The target was a DUF91 domain-containing protein from Bacteroidales.

Target sequence: MAIFKQACTREVTDKIVVVKEKKCKCIFSNPNQHLLTKVKVDGCQMTEGIKCDYLILDHCRNEYFVELKGKDLPHAVEQLEASIQQLSAKNSTVKKQAIIVSSRYPSSDTSAQRAKALFKKKYGIELISKNIQAEIIIK

Starting minibinder sequence: NDDDDEDFEEFRRFMERMEEELNRRIEELERRYGPDSEEYERQLEELFEIFFEIFDRYLEDFLEEQRRRNQ

In silico complex, binder last:
């Protein structure tokens, strides 16, 4: 089970929480102002190997793995898989989602549909792929 | 707070409409230029830049409004 470094972790209760890389954004809408934990993965929690940009935890400990502005879909998928393997709570029934936000290829690509099916079958994880921005609603 | 719920629903509807319009435009580019063509890629990049600007402006306005109401 991963233990998050304090220096890489921020607790926030804002109604809107944004993680971004350049222009690509993932937006967590938090209208009830629940406590969210934002973990910077790339360059902080994980410093070697392939990794995604952020991990967000909500008040129920649901996990949201975020990759922004990936080079291409296969690489973004690898980044999410590696981060999930290293950081995701094992033996847990919490909900888990993986999010890709891209500016380099259409999110409707057949490869994205295959990746979505794989993530669900192999990990029980919903994969969301969007262009420009994604919105995740915290209830 | 009913005002907060309505603001977030409007925000969600804007996100949904932007996504739908973007996907529609991408499909038009694919039909016009063919996927994987150099012109398609150039047009796709320009399309993304336009939508980034629209989204950034809307998001900044929304965040500023939320900050004002929480003061």

All structures and effects on binding described here were computed, and none was measured in the laboratory.

The first mutant combined F48L and F52E in the binder's second helix and was predicted to bind worse than the starting design. Phe48 had packed against the target's Ser103, Asn131 and Ile132, and Phe52 against its Lys23, Cys24, Ser103 and Ile132. Removing both rings may have cost too much packing, but the mutant could not be placed reliably on the target. The starting design remained the running best.

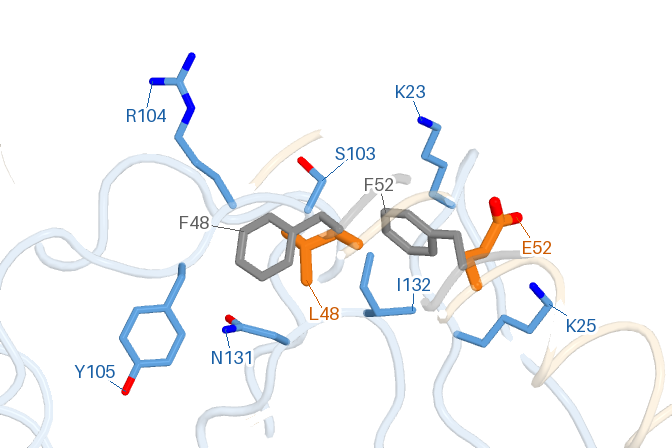
F48L and F52E near target Lys23, Ser103, Asn131 and Ile132, with old side chains in gray, new ones in orange and target residues in blue. Throughout, dashed lines are the polar contacts of just the one model drawn; the discussion ignores those that don't recur across predictions.

L44F, also in the second helix, was predicted to diminish binding and was dropped. The binder's Leu44 had rested on Pro106 in a target loop. A rigid ring may have fitted poorly there, although the modelled complex was too uncertain to show this.

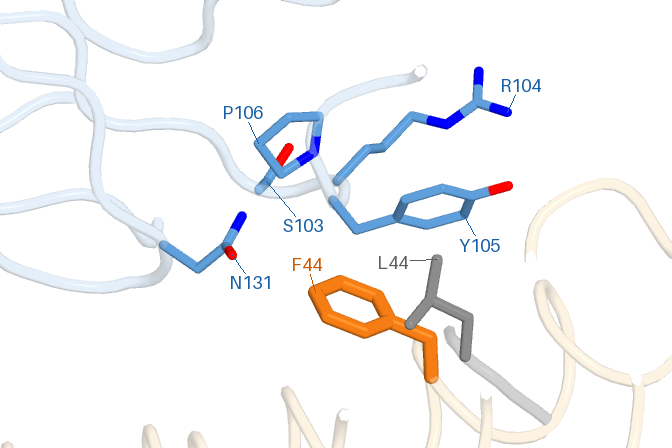
L44F beside target Arg104, Tyr105 and Pro106.

Pairing E30H in the first helix with F48W gave weaker predicted binding, and neither was kept. The binder's Glu30 had only grazed target Pro106, whereas tryptophan enlarged a side chain already lying against target Ser103, Asn131 and Ile132. Crowding was plausible, but no dependable binding mode emerged.

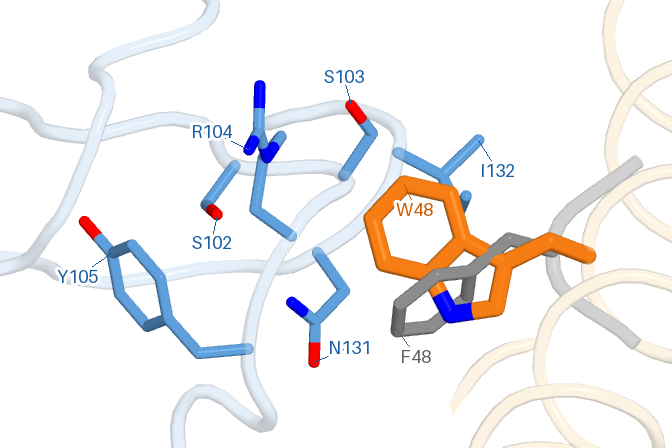
F48W near target Ser103, Asn131 and Ile132, with the mutant laid onto the earlier design's pose.

The F48M mutant was predicted to bind worse and was discarded. Methionine offered a flexible, nonpolar replacement for the binder's ring, but its position on the target was again uncertain, leaving the loss unexplained.

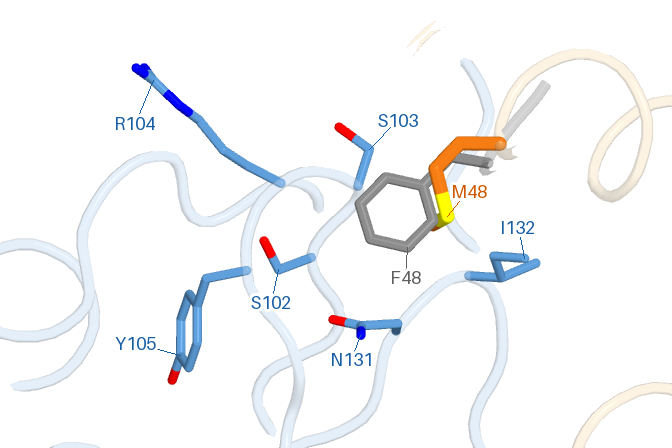
F48M near target Ser103, Asn131 and Ile132.

F48N was predicted to boost binding and became the running best. The binder's Asn48 still packed on target Ile132, but now hydrogen-bonded to Asn131 and the backbone of Ser103. This patch apparently suited a small amide that could satisfy polar groups which phenylalanine had merely covered. Elsewhere, binder Arg12 and Glu41 gained salt bridges to target Glu135 and Arg104, respectively, while the first helix lost some packing.

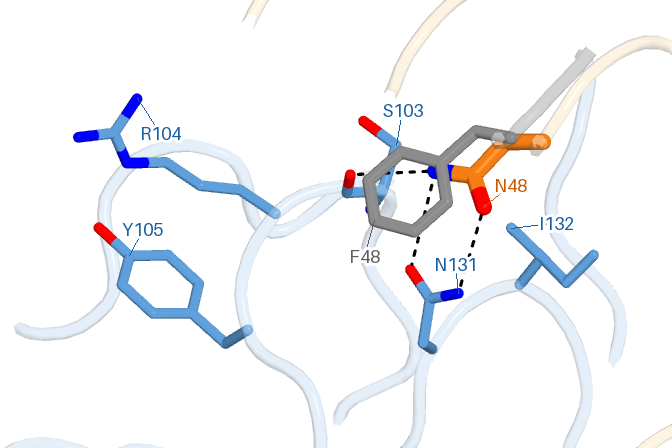
F48N among target Ser103, Asn131 and Ile132.

With R12H and N23D added to the first helix, predicted binding was stronger, and both were carried forward. The binder's His12 replaced arginine's salt bridge to target Glu135 with a hydrogen bond and stayed against Ile137. Binder Asn23 had lacked a lasting partner, whereas Asp23 hydrogen-bonded to target Ser107 and formed a salt bridge with Lys130. The new carboxylate was an attractive explanation, but neither substitution was tested alone.

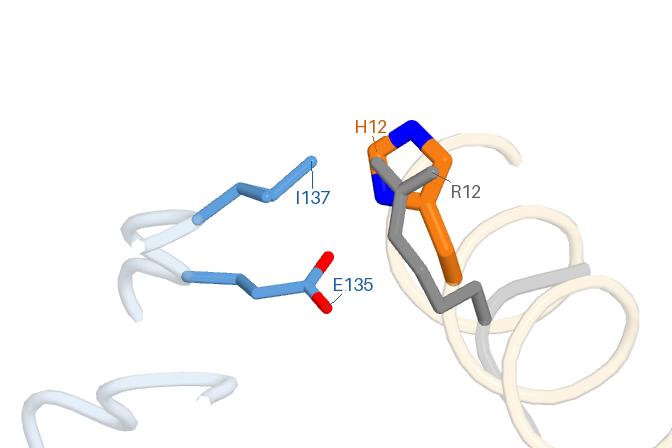
R12H beside target Glu135 and Ile137.

P35A, in the binder's connecting loop, together with Q66R near the end of its second helix, was predicted to diminish binding. The backbone hydrogen bond from binder Pro35 to target Arg104 disappeared, and Arg66 brought a positive charge close to target Lys15, which glutamine had only brushed. A looser loop or charge repulsion could have been responsible, and the pair was rejected.

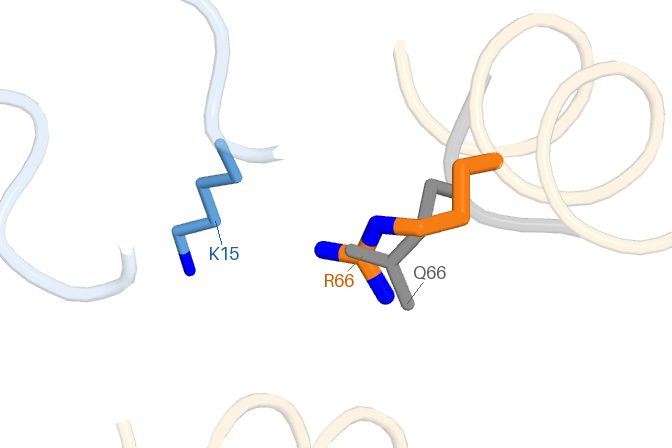
Q66R beside target Lys15.

E19S left predicted binding about the same and was not retained. In the first helix, Glu19 had formed a salt bridge with target Lys130 and a hydrogen bond with Gln133, and the shorter serine scarcely reached either. Those bonds apparently added little net benefit, perhaps because water competed for them.

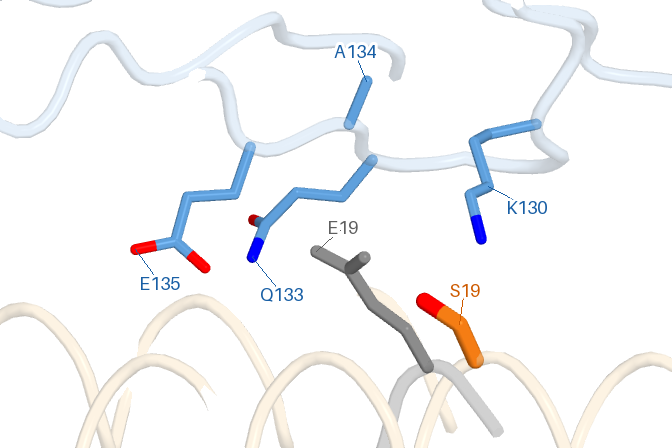
E19S near target Lys130 and Gln133.

E49D in the second helix also made little difference to predicted binding, so the running best stood. The binder's Asp49 preserved the salt bridge to target Lys23 but lost glutamate's packing against it, suggesting that the extra length was dispensable.

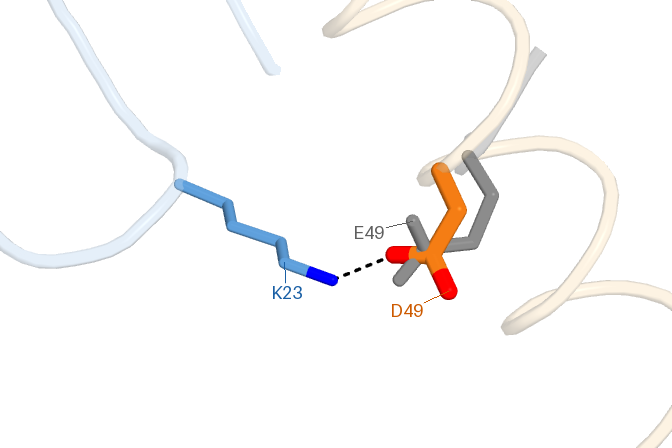
E49D beside target Lys23.

The N48Y mutant was predicted to bind far worse and was set aside. The binder's Tyr48 packed on target Ser103 and Ile132 but lost asparagine's hydrogen bonds to Ser103 and Asn131. Binder Leu22 and Glu27 also lost contacts. As with phenylalanine, a ring seemed a poor substitute for a compact amide here.

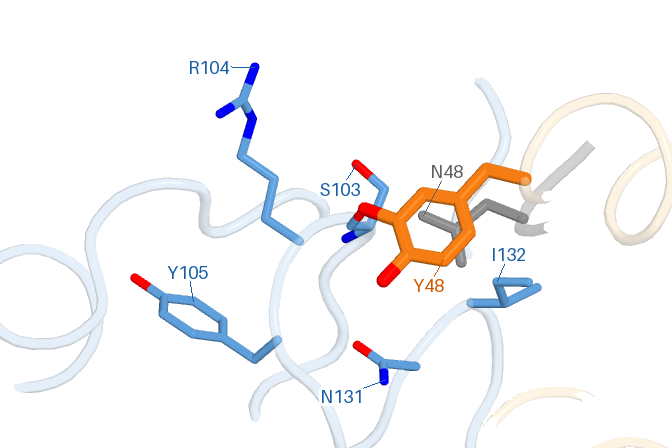
N48Y among target Ser103, Asn131 and Ile132.

Predicted binding was stronger with M15N, which joined the running best. In the first helix, Met15 had simply lain against target Gln133. Asn15 hydrogen-bonded to both Gln133 and Glu135 and packed against the latter, so a short amide probably complemented this polar stretch of strand better.

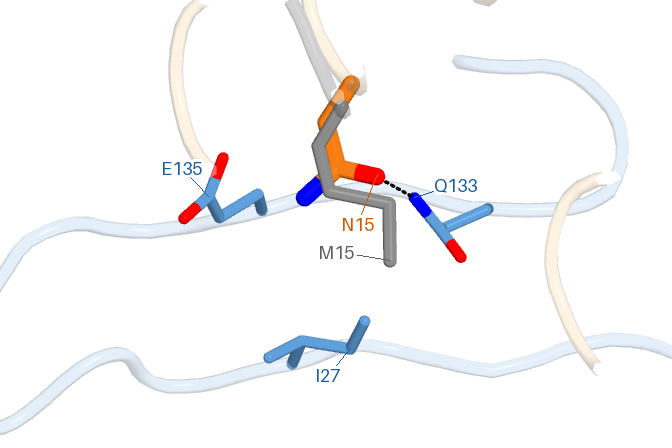
M15N beside target Gln133 and Glu135.

Combining E19V and E27T in the first helix was predicted to diminish binding, and both were dropped. Binder Val19 lost glutamate's bonds to target Lys130 and Gln133, while Thr27 lost the hydrogen bond and packing with target Ser108. Since serine had been tolerated at position 19, the cost may have come from position 27 or from placing two beta-branched residues in a helix.

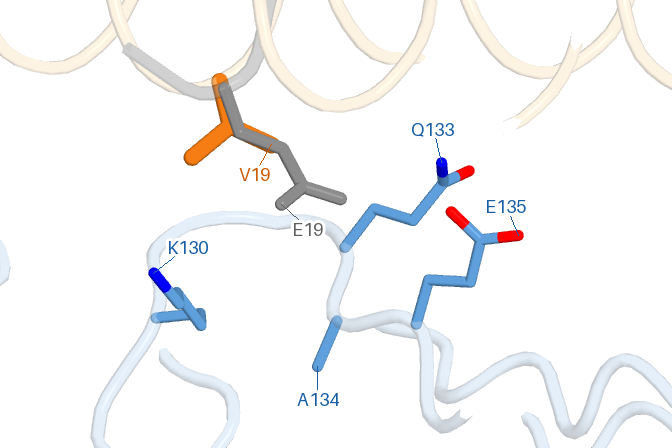
E19V near target Lys130 and Gln133.

A mutant carrying D23E and L44A was predicted to bind worse and was not kept. The binder's Asp23 had hydrogen-bonded to the side chain and backbone of target Ser107, whereas the longer Glu23 only skimmed Tyr105. Binder Ala44 gave up leucine's packing, which by then involved target Arg104. Either change could have loosened the hold on this loop.

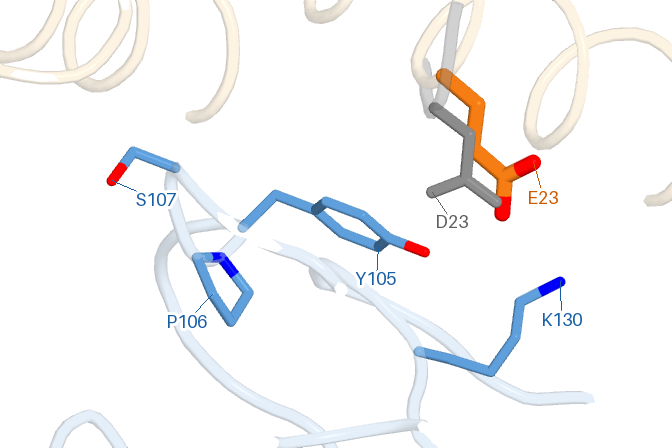
D23E near target Tyr105, Ser107 and Lys130.

Predicted binding was much weaker with N15Q and L63Y, and the running best was unchanged. Binder Gln15 kept the hydrogen bond to target Gln133 but lost contact with Glu135. In the second helix, Tyr63 packed on target Ile16 as leucine had. The longer amide may have been out of register, although a cost from the tyrosine could not be excluded.

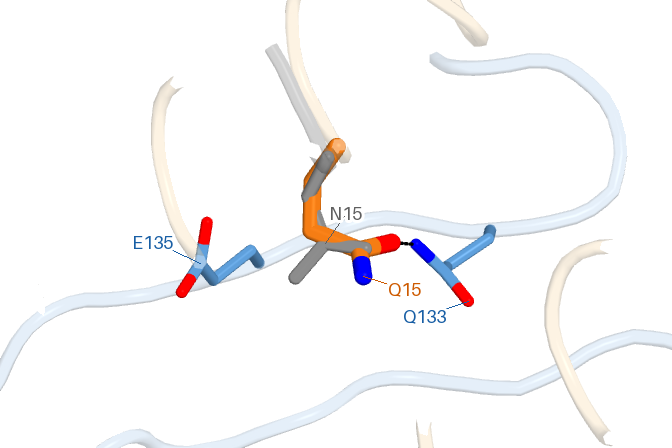
N15Q beside target Gln133 and Glu135.

N15W with L22V, both in the first helix, was predicted to diminish binding sharply and was rejected. The binder's Trp15 spread over target Ile27, Gln133 and Glu135 without asparagine's hydrogen bonds. The smaller Val22 kept leucine's contact with target Ile132 but not with Asn131. The added nonpolar surface apparently failed to offset these combined losses.

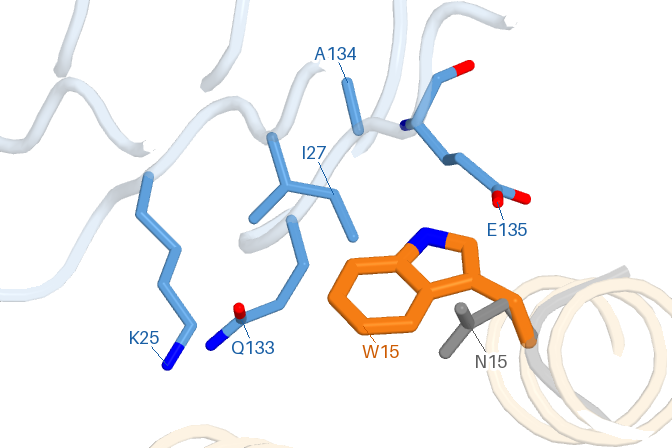
N15W against target Ile27, Gln133 and Glu135.

L22Y alone gave weaker predicted binding and was discarded. Like leucine, the binder's Tyr22 packed on target Asn131 and Ile132, yet binder Asp23, Ile26 and Glu27 lost contacts with target Ser107, Asn131 and Ser108, respectively. The larger ring may have displaced the adjoining stretch of helix.

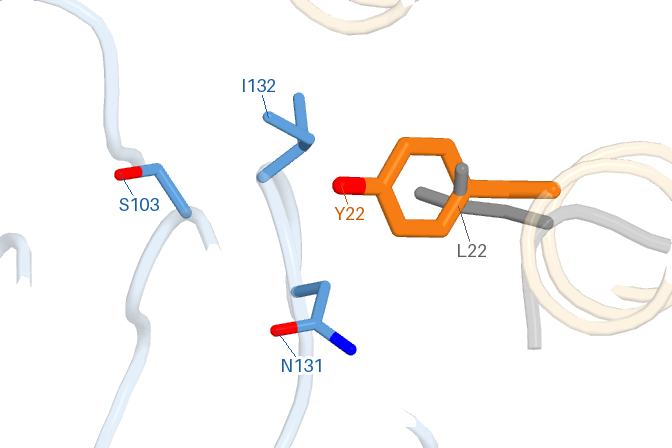
L22Y beside target Asn131 and Ile132.

Y58R and F62H in the second helix were predicted to boost binding and entered the running best together. Neither residue at binder position 58 engaged the target consistently, and His62 packed on target Ile16 as phenylalanine had, so local contacts did not explain the gain. The first helix did shift its contacts, with Phe8 moving from target Lys15 and Ile16 to Ile137, and Glu19 reaching target Ala134 and the backbone of Glu135.

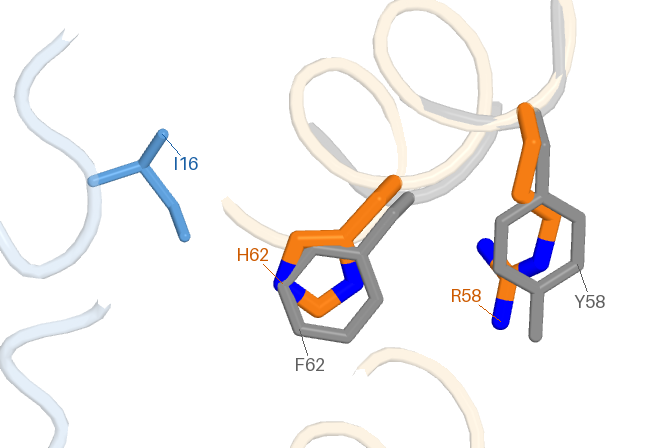
F62H and Y58R, shown with target Ile16.

The mutant with I26Q in the first helix and F52L in the second was predicted to bind about equally well and was not adopted. Binder Gln26 exchanged isoleucine's packing on target Pro106 and Asn131 for a hydrogen bond to Asn131, possibly an even trade. Binder Leu52 maintained the contact with target Lys23.

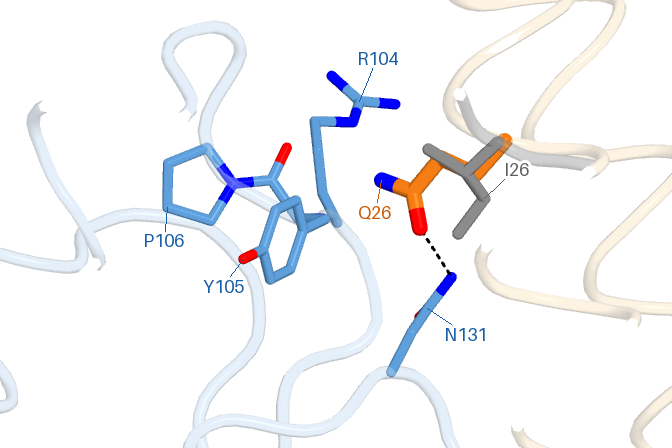
I26Q near target Pro106 and Asn131.

F52L by itself left predicted binding essentially unchanged and was not carried forward. The binder's Leu52 packed on target Lys23 and additionally Ile132, while binder Asp56 gained a salt bridge to target Lys25. An aromatic ring therefore seemed unnecessary at position 52.

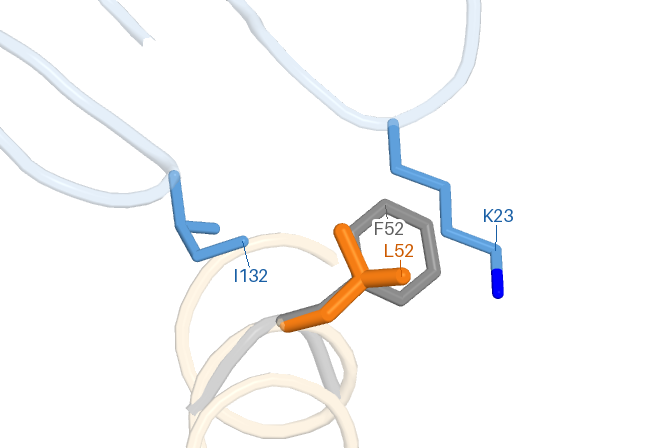
F52L near target Lys23 and Ile132.

The best design overall carried R12H, M15N, N23D, F48N, Y58R and F62H. It was predicted to bind far better than the starting design, with a confidently modelled interface.

Final sequence: NDDDDEDFEEFHRFNERMEEELDRRIEELERRYGPDSEEYERQLEELNEIFFEIFDRRLEDHLEEQRRRNQ

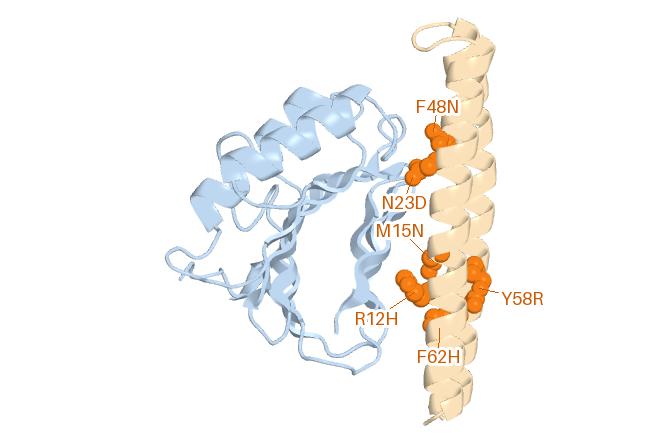
The final complex, with the target in pale blue, the binder in pale orange and side chains that differ from the start as orange spheres.

Taken together, the predictions favored short polar side chains against the target's polar groups, surrounded by nonpolar packing. The clearest preferences were for asparagine at binder position 48, bonding to target Ser103 and Asn131, and at position 15, facing target Gln133 and Glu135. Aspartate at binder position 23, reaching target Ser107 and Lys130, was favored alongside His12, while Arg58 and His62 likewise helped as a pair. Leucine suited binder positions 22 and 44, against target Ile132 and Arg104, respectively. Binder Phe8, Phe11, Phe55, Leu59 and Leu63 covered a surface including target Ile16, Ile27, Ile132 and Ile137, though none was varied alone. Binder positions 19, 26, 49 and 52 tolerated some change.

The predictions disfavored aromatic rings at binder positions 22, 44 and 48, and methionine at positions 15 and 48. With less certainty, because the substitutions came in pairs, they also argued against lengthening Asn15 or Asp23, shortening Glu27 or Leu44, and placing a positive charge beside the target's Lys15.